The target is Fluffing protein, from Enterobacteriaceae.

Target sequence: MGSDAKNLMSDGNVQIVKTGEVIGATQLTEGELIVEAGARAENTVVTGAGWLKVATGGIAKCTQYGNNGTLSVSDGAIATDIVQSEGGAISLSTLATVNGRHPEGEFSVDQGYACGLLLENGGNLRVLEGHRAEKNYSRSRGWPVGQWDNLSGRGR

Starting binder sequence: MFLKRYESDDGSVIVDVYRKTNEEGESYYEGRLFDKNTKDVELWVLPDEMTADEVYQRIINNYKERQ

This is the structural model for those sequences.
Amino acid sequence: MGSDAKNLMSDGNVQIVKTGEVIGATQLTEGELIVEAGARAENTVVTGAGWLKVATGGIAKCTQYGNNGTLSVSDGAIATDIVQSEGGAISLSTLATVNGRHPEGEFSVDQGYACGLLLENGGNLRVLEGHRAEKNYSRSRGWPVGQWDNLSGRGR
Amino acid sequence: MFLKRYESDDGSVIVDVYRKTNEEGESYYEGRLFDKNTKDVELWVLPDEMTADEVYQRIINNYKERQ
């Protein structure tokens, strides 16, 4: 039993951060950390089979995700100052609010506008009707996905 | 490179699967989901160890769970 880390999640369990709670410095390598409405997670590192889920009304700050780690940001959830490294997967829609950086630059989603996202390793973006996404990338190195912001709301 | 168009069992959702290569020569899949009813779209990027059928199943299963 390794007890040197303050909050090590490596056993596949689910931990819920409830309204009014703040959790910090989680190392999430296998399992689910769920941040409910009115809760906050700070400085989470997500790798391996770890999955940080920020529910509607939840907040994540300074999350790092990479090496197969997954960050899900629900509609109406907030994730700020996040850092994606190689192999990190982000899952969100244009109703989430995020900002952060990855190896190719800065990215954000705000008020139905997604810009600069890097999707890799299972990453995905839902663009709702009437919303827009531009300058987004697939897989890390220098090849833009192009202007696919015309896919949502088109009814073509 | 476009590989295949999938349609959900009830015909309401289309998923197009592409295989793409970055400038380093690494291959990956791109999946594009379109819901005919809501007009929402999804863009997915998945690793090349999968098959196109597995890419579709991953995308459509995730979509059904979010319904």

Every structure and every effect on binding described here is a computational prediction, not a measurement.

## L46I

The first design makes the substitution L46I in the binder's fourth strand, where the leucine rests against the target's G122. Does it improve predicted binding? No, it is a regression, and the starting sequence remains the current lead.

I46 only grazes G122. Isoleucine has the same atoms as leucine but branches closer to the backbone, which probably makes it a poorer shape for covering a glycine.

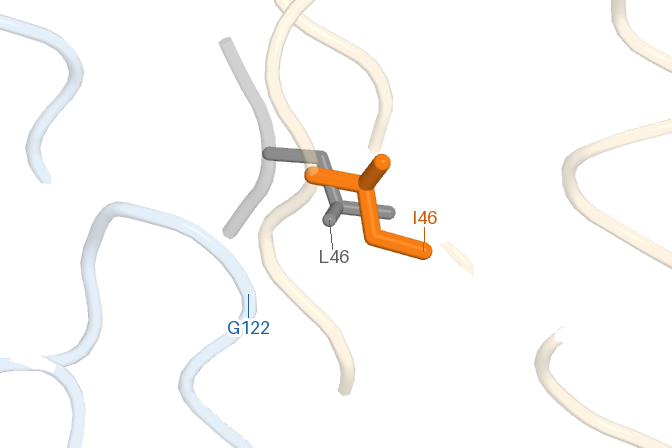
L46I beside the target's G122, with the old side chain in gray, the new one in orange and the target in blue. Here and below, any dashes link polar atoms that lie close in one sampled model; the description keeps to bonds found in a majority of the models.

## Y28W

In the binder's third strand, Y28 lies against the target's S138 and R139. In which direction does Y28W push predicted binding? Upward, and this design becomes the current lead.

W28 keeps the contact with R139 and, in this model, trades S138 for the target's S140 and W143. The larger ring system plausibly covers more of this target loop and finds an aromatic partner there.

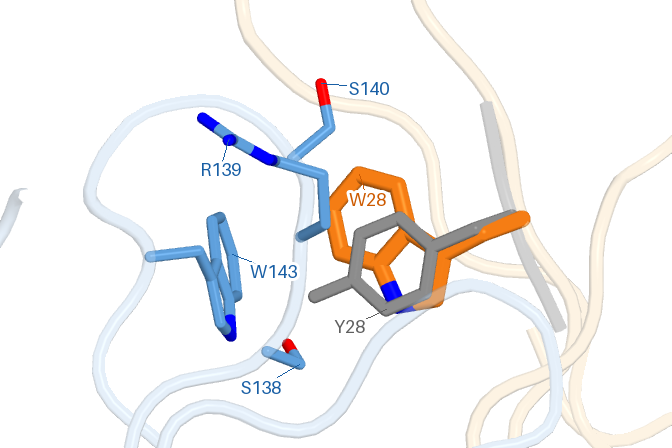
Y28W with the target's S138, R139, S140 and W143.

## W44L

W44, in the binder's fourth strand, leans on the target's N124. Would you rate W44L as positive, negative or null for affinity? Strongly negative, the prediction says, so the tryptophan stays.

L44 still meets N124 and adds the target's G122. The binder's E42 and the backbone of its L43 gain hydrogen bonds to N124, while its L46 loses G122. The new contacts evidently do not compensate, perhaps because leucine cannot supply tryptophan's broad, flat surface.

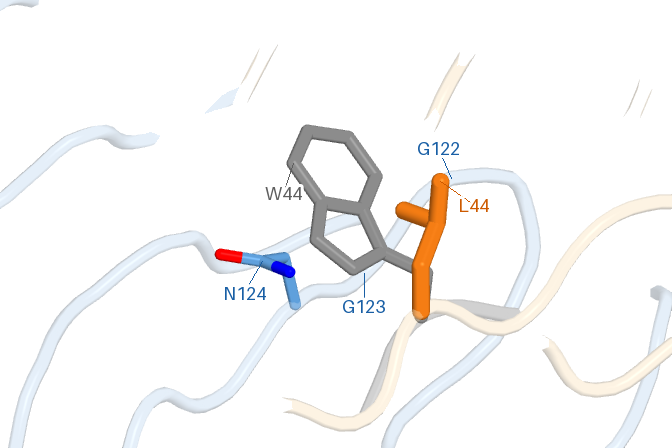
W44L with the target's G122, G123 and N124.

## E26D

E26, in the binder's third strand, makes a hydrogen bond to the target's S140. Does E26D make the binder stickier? No, it is predicted to be about equally sticky, and the current lead keeps E26.

The shorter acid bonds to the target's W143 instead. The charge is preserved and one hydrogen bond replaces another, which looks like an even trade.

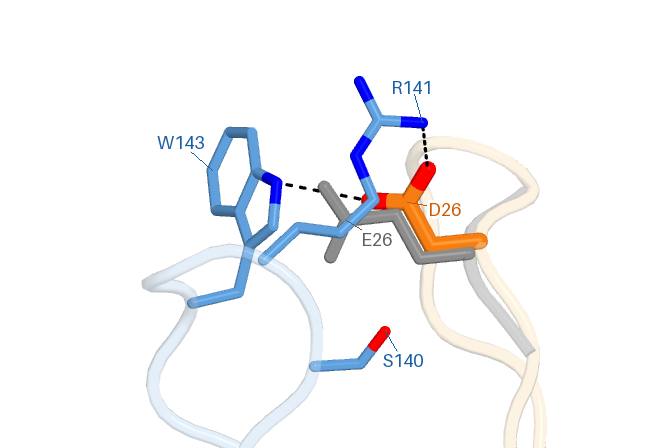
E26D with the target's S140, R141 and W143.

## K39R

The binder's K39, in the fourth strand, sits against the target's E129. Is K39R an improvement? No, computed binding is neither better nor worse, and K39 is retained.

R39 holds the E129 contact and adds a hydrogen bond to the backbone of the target's R154. Either long, positive side chain seems to suit the neighboring glutamate, and the extra bond may be worth little in competition with water.

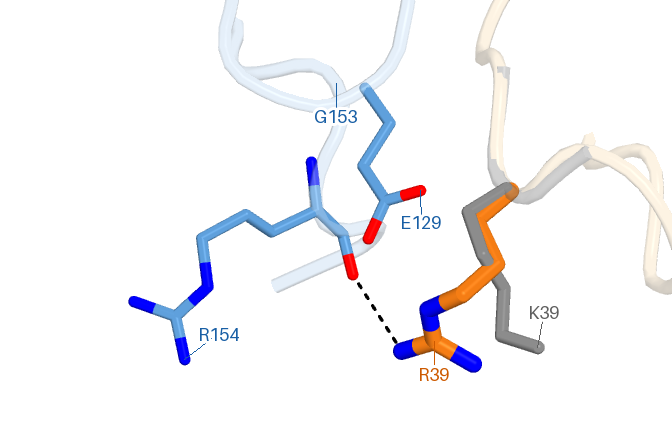
K39R with the target's E129, G153 and R154.

## E24D

E24 lies in a binder loop and has no lasting contact with the target. Which way does E24D move predicted binding? Nowhere; it stays put, and so does the current lead.

D24 finds no steady partner either. Shortening a side chain that is outside the interface, while keeping its charge, probably changes little that the target can sense.

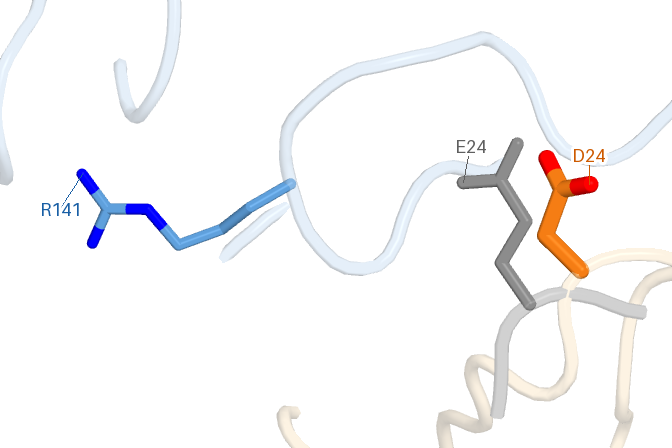
E24D with the target's R141.

## W44S

W44S puts a small polar side chain where the binder's tryptophan meets the target's N124. Is that positive, negative or null for predicted affinity? Negative, by a wide margin, and the design is set aside.

S44 only brushes the target's G123 and N124. The binder's E42 picks up a contact with N124, and its L46 comes away from the target's G122. Serine is probably too small to replace the packing that the ring provides.

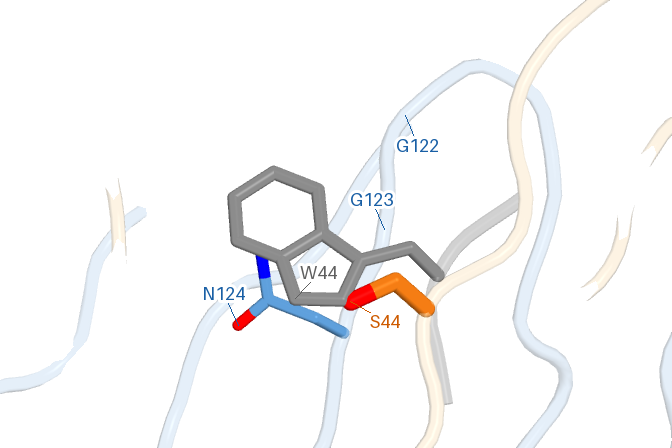
W44S with the target's G122, G123 and N124.

## W44D

Now W44D replaces that same ring, lying on the target's N124, with a short acid. Does this make the binder stickier? No, about equally sticky in the prediction, so the current lead keeps W44.

D44 stays against N124. The binder's E30 gains contact with the target's S138, and its E42 with the target's N124 and L125. The binder's R66 is no longer near the like charge of the target's R126, although L46 again loses its G122 contact. These shifts may offset the missing ring, but the contacts do not clearly explain why aspartate fares so much better than leucine.

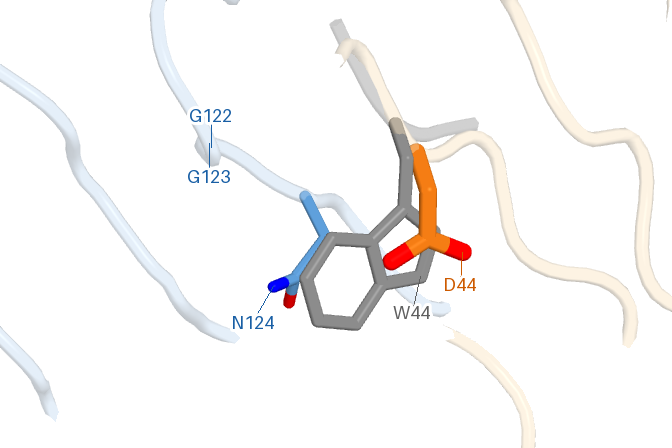
W44D with the target's G122, G123 and N124.

## L46V

L46V shortens the binder's fourth-strand leucine that covers the target's G122. Does this design represent an improvement? No, it is a large regression in predicted binding, and L46 stays.

V46 hardly reaches G122, and a new contact between the binder's E42 and the target's L125 does not rescue it. Valine branches early, like isoleucine, and is a carbon smaller. The order of leucine, then isoleucine, then valine suggests that this position needs bulk held away from the backbone.

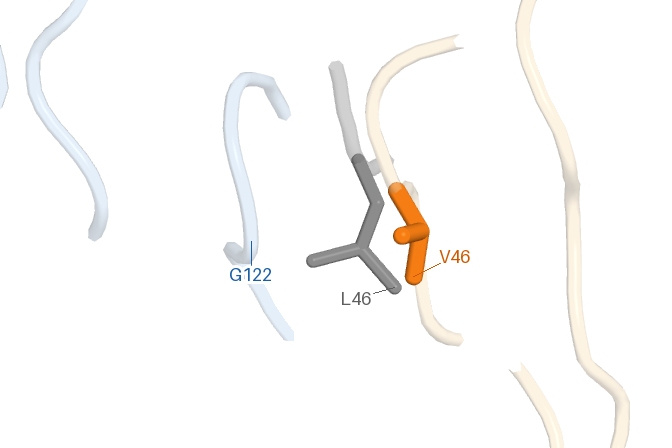
L46V with the target's G122.

## E49Y

The binder's E49 sits in a loop, with no steady partner on the target. In which direction does E49Y push predicted binding? Upward, and the design, carrying both Y28W and E49Y, becomes the current lead.

Y49 has no steady target partner either, so the contacts do not explain the gain. Removing a negative charge or adding a ring might settle the binder's own loop, but that is conjecture.

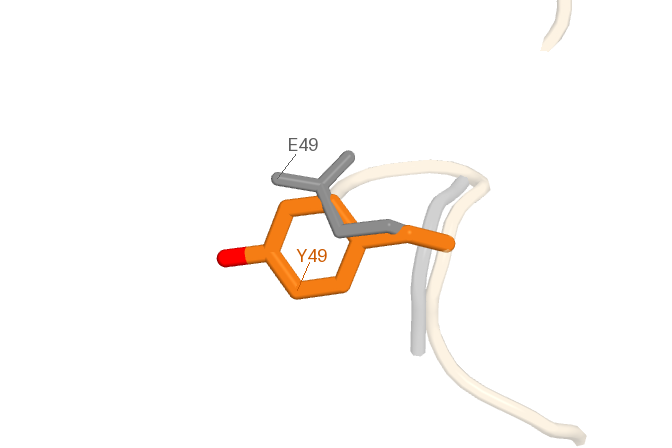
E49Y, with no target residue close enough to be drawn.

## L43M

The binder's L43, in the fourth strand, nestles among the target's L119, W148 and L151, and its backbone pairs with that of the target's L125. How would you rate L43M for affinity: positive, negative or null? Null, most likely, going by the prediction, and L43 is kept.

M43 preserves the backbone bond and the contacts with L119 and W148, but not L151. A salt bridge from the binder's D16 to the target's R156 also disappears. This hydrophobic patch appears to accept either nonpolar side chain, the two being similar in size.

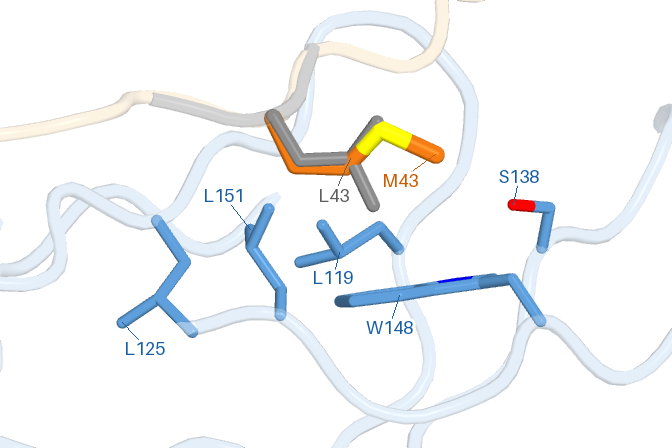
L43M with the target's L119, L125, S138, W148 and L151.

## W44H

W44H offers a smaller, more polar ring in place of the binder's tryptophan on the target's N124. Is the binder any stickier for it? No, it is predicted to be less sticky, and the current lead stands.

H44 still touches N124, while the bridge between the binder's D16 and the target's R156 is lost. Simply reaching N124 is apparently not enough, and the breadth of the tryptophan ring may matter.

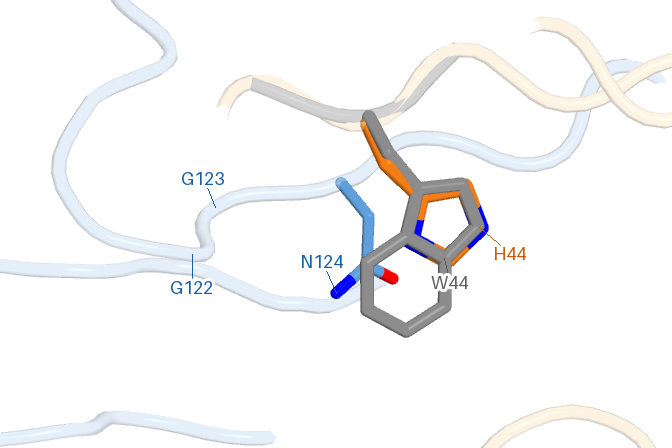
W44H with the target's G122, G123 and N124.

## W44D alongside Y49

W44D again removes the binder's ring from the target's N124, this time in a current lead that carries Y49. Does it improve predicted binding? No, here it is a regression, and W44 remains.

As before, D44 touches N124, the binder's E42 gains the target's N124 and L125, its L46 loses G122, and its R66 leaves the target's R126. This time the binder's E30 gains nothing, and its D16 loses the bridge to the target's R156. Those differences may tip the balance. A substitution tolerated in one sequence can be costly in a close relative.

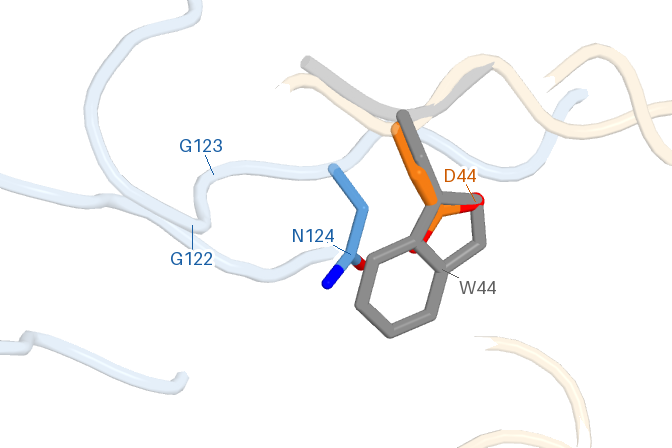
W44D in the Y49 binder, with the target's G122, G123 and N124.

## R32K

R32, in the binder's third strand, lies against the target's R156 even though both are positive. Where does R32K send predicted binding? Downward, so R32 stays.

K32 has no lasting target contact. Around the target's R126, the salt bridge passes from the binder's D40 to its E42, and the binder's Y63 and R66 come into contact. Arginines can stack their flat ends despite their charge, so lysine may be giving up useful packing while keeping a charge that does not suit R156.

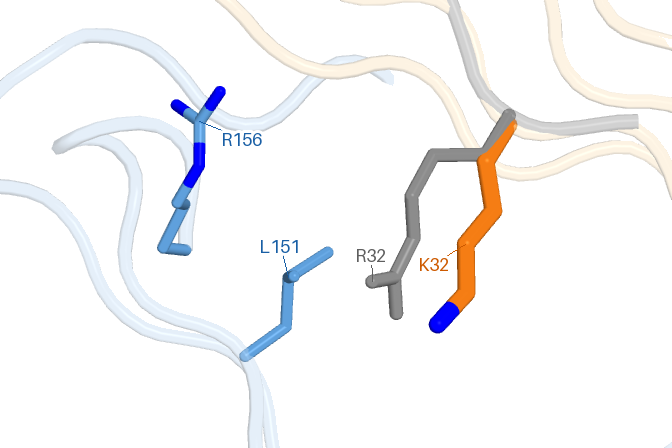
R32K with the target's L151 and R156.

## V41I

The binder's V41, in the fourth strand, makes a backbone hydrogen bond with the target's V127. Is V41I positive, negative or null for affinity? Negative, according to the prediction, and the valine is kept.

I41 preserves the bond and reaches the target's L151, while the binder's W28 gains the target's V145. Those added contacts do not account for a loss. The extra carbon might crowd the paired strands, a reminder that touching more need not mean fitting better.

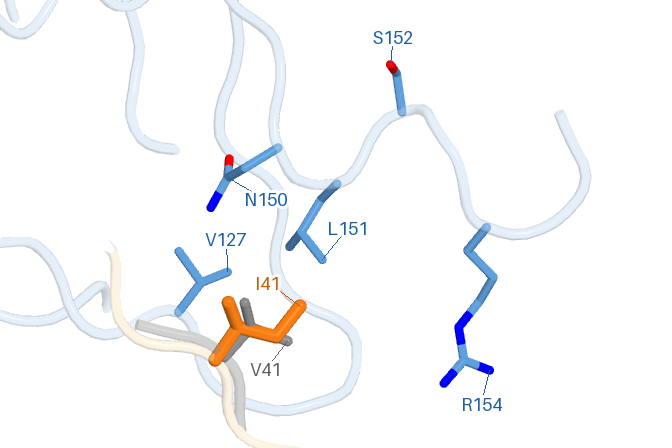
V41I with the target's V127, N150, L151, S152 and R154.

## E30T

From the binder's third strand, E30 forms a hydrogen bond with the target's S138. Does E30T make the binder stickier? No, less sticky as modelled, and the current lead keeps E30.

T30 has no steady contact with the target. The target's R126 again swaps its salt bridge from the binder's D40 to E42 and meets the binder's Y63 and R66. Threonine generally suits a strand, but here it is probably too short to reach S138.

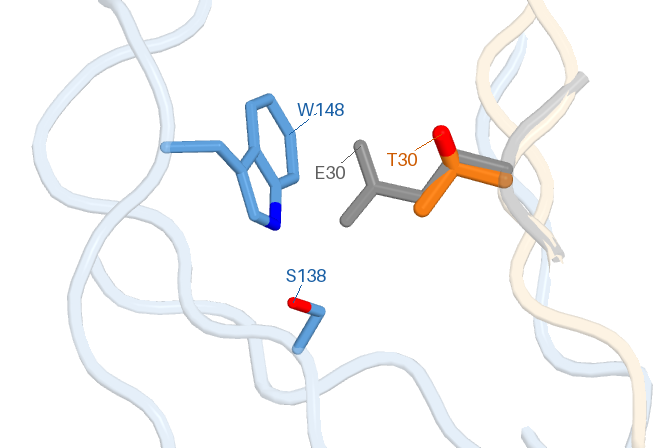
E30T with the target's S138 and W148.

## E26Q

In the current lead, the binder's E26 only skims the target's S140, R141 and W143. Is E26Q, which keeps the length and removes the charge, an improvement? No, predicted binding is neither better nor worse, and E26 stays.

Q26 just grazes R141, and the binder's D16 loses its bridge to the target's R156. Taken with E26D, this suggests that neither the exact length nor the charge at position 26 matters much.

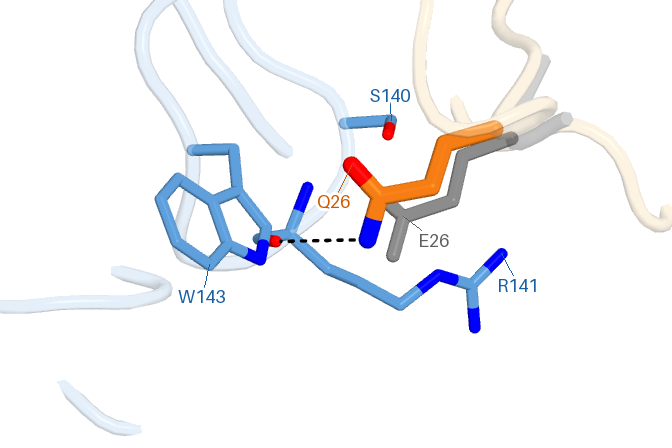
E26Q with the target's S140, R141 and W143.

## R32Y

R32Y puts a neutral aromatic ring where the binder's arginine rests on the target's R156. In which direction does it push computed binding? Nowhere to speak of, and the current lead is unchanged.

Y32 settles against the target's L151 instead. The binder's N22 and W28 gain contact with the target's V145, while its D16 loses the bridge to R156. Arginine and tyrosine each find a surface to lie on and lysine does not, so a large, flat group may be what counts here.

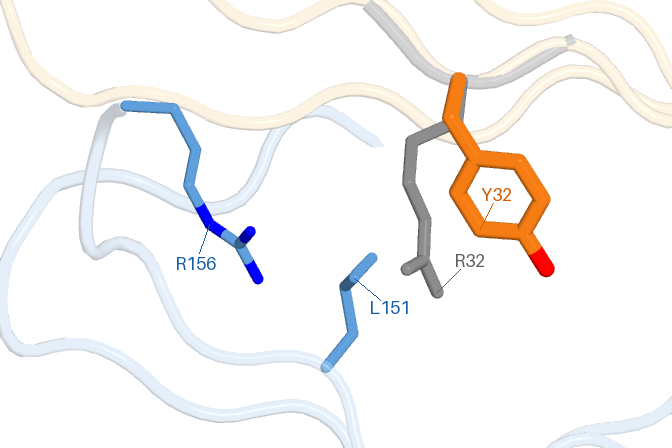
R32Y with the target's L151 and R156.

## Y18F

Y18, in the binder's second strand, makes only glancing contact with the target's R156. Would you call Y18F positive, negative or null for predicted affinity? Null, most likely, and Y18 is retained.

Without the hydroxyl, F18 has no steady target contact, and the bridge from the binder's D16 to R156 is lost. That bridge disappears in several designs that fare about as well as the current lead, so neither it nor the hydroxyl seems essential.

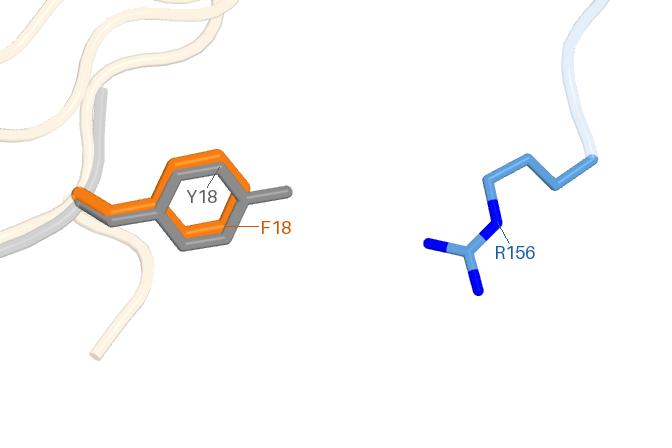
Y18F with the target's R156.

## What the predictions favor

The best design overall carries Y28W and E49Y, and its predicted binding is far better than that of the starting sequence, with a confidently modelled interface.

Final binder sequence: MFLKRYESDDGSVIVDVYRKTNEEGESWYEGRLFDKNTKDVELWVLPDYMTADEVYQRIINNYKERQ

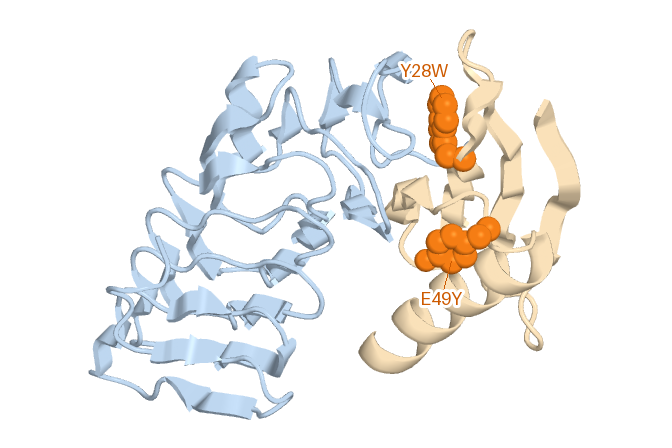
The whole final complex, with the target in pale blue, the binder in pale orange and the side chains from Y28W and E49Y as orange spheres.

The predictions favor a binder whose fourth strand pairs with the target's backbone, V41 with the target's V127, L43 with its L125, and V45 with its G122 and G123. Along that strand they prefer valine to isoleucine at 41, and accept leucine or methionine at 43 for the target's hydrophobic L119 and W148. Tryptophan is the most dependable choice at 44, over the target's N124, and leucine does best at 46, over its G122.

On the binder's third strand, they favor tryptophan at 28 against the target loop around S140, a glutamate at 30 long enough to bond with the target's S138, and a flat-ended arginine or tyrosine at 32. Tyrosine is preferred to glutamate at binder position 49, although it has no steady target contact. Binder positions 18, 24, 26 and 39 tolerate the conservative substitutions tried.

The largest predicted losses come from leucine or serine at 44 and valine at 46, so these are the first things to avoid. The predictions also argue against histidine at 44, isoleucine at 41 or 46, threonine at 30 and lysine at 32, and against aspartate at 44 once the binder carries Y49.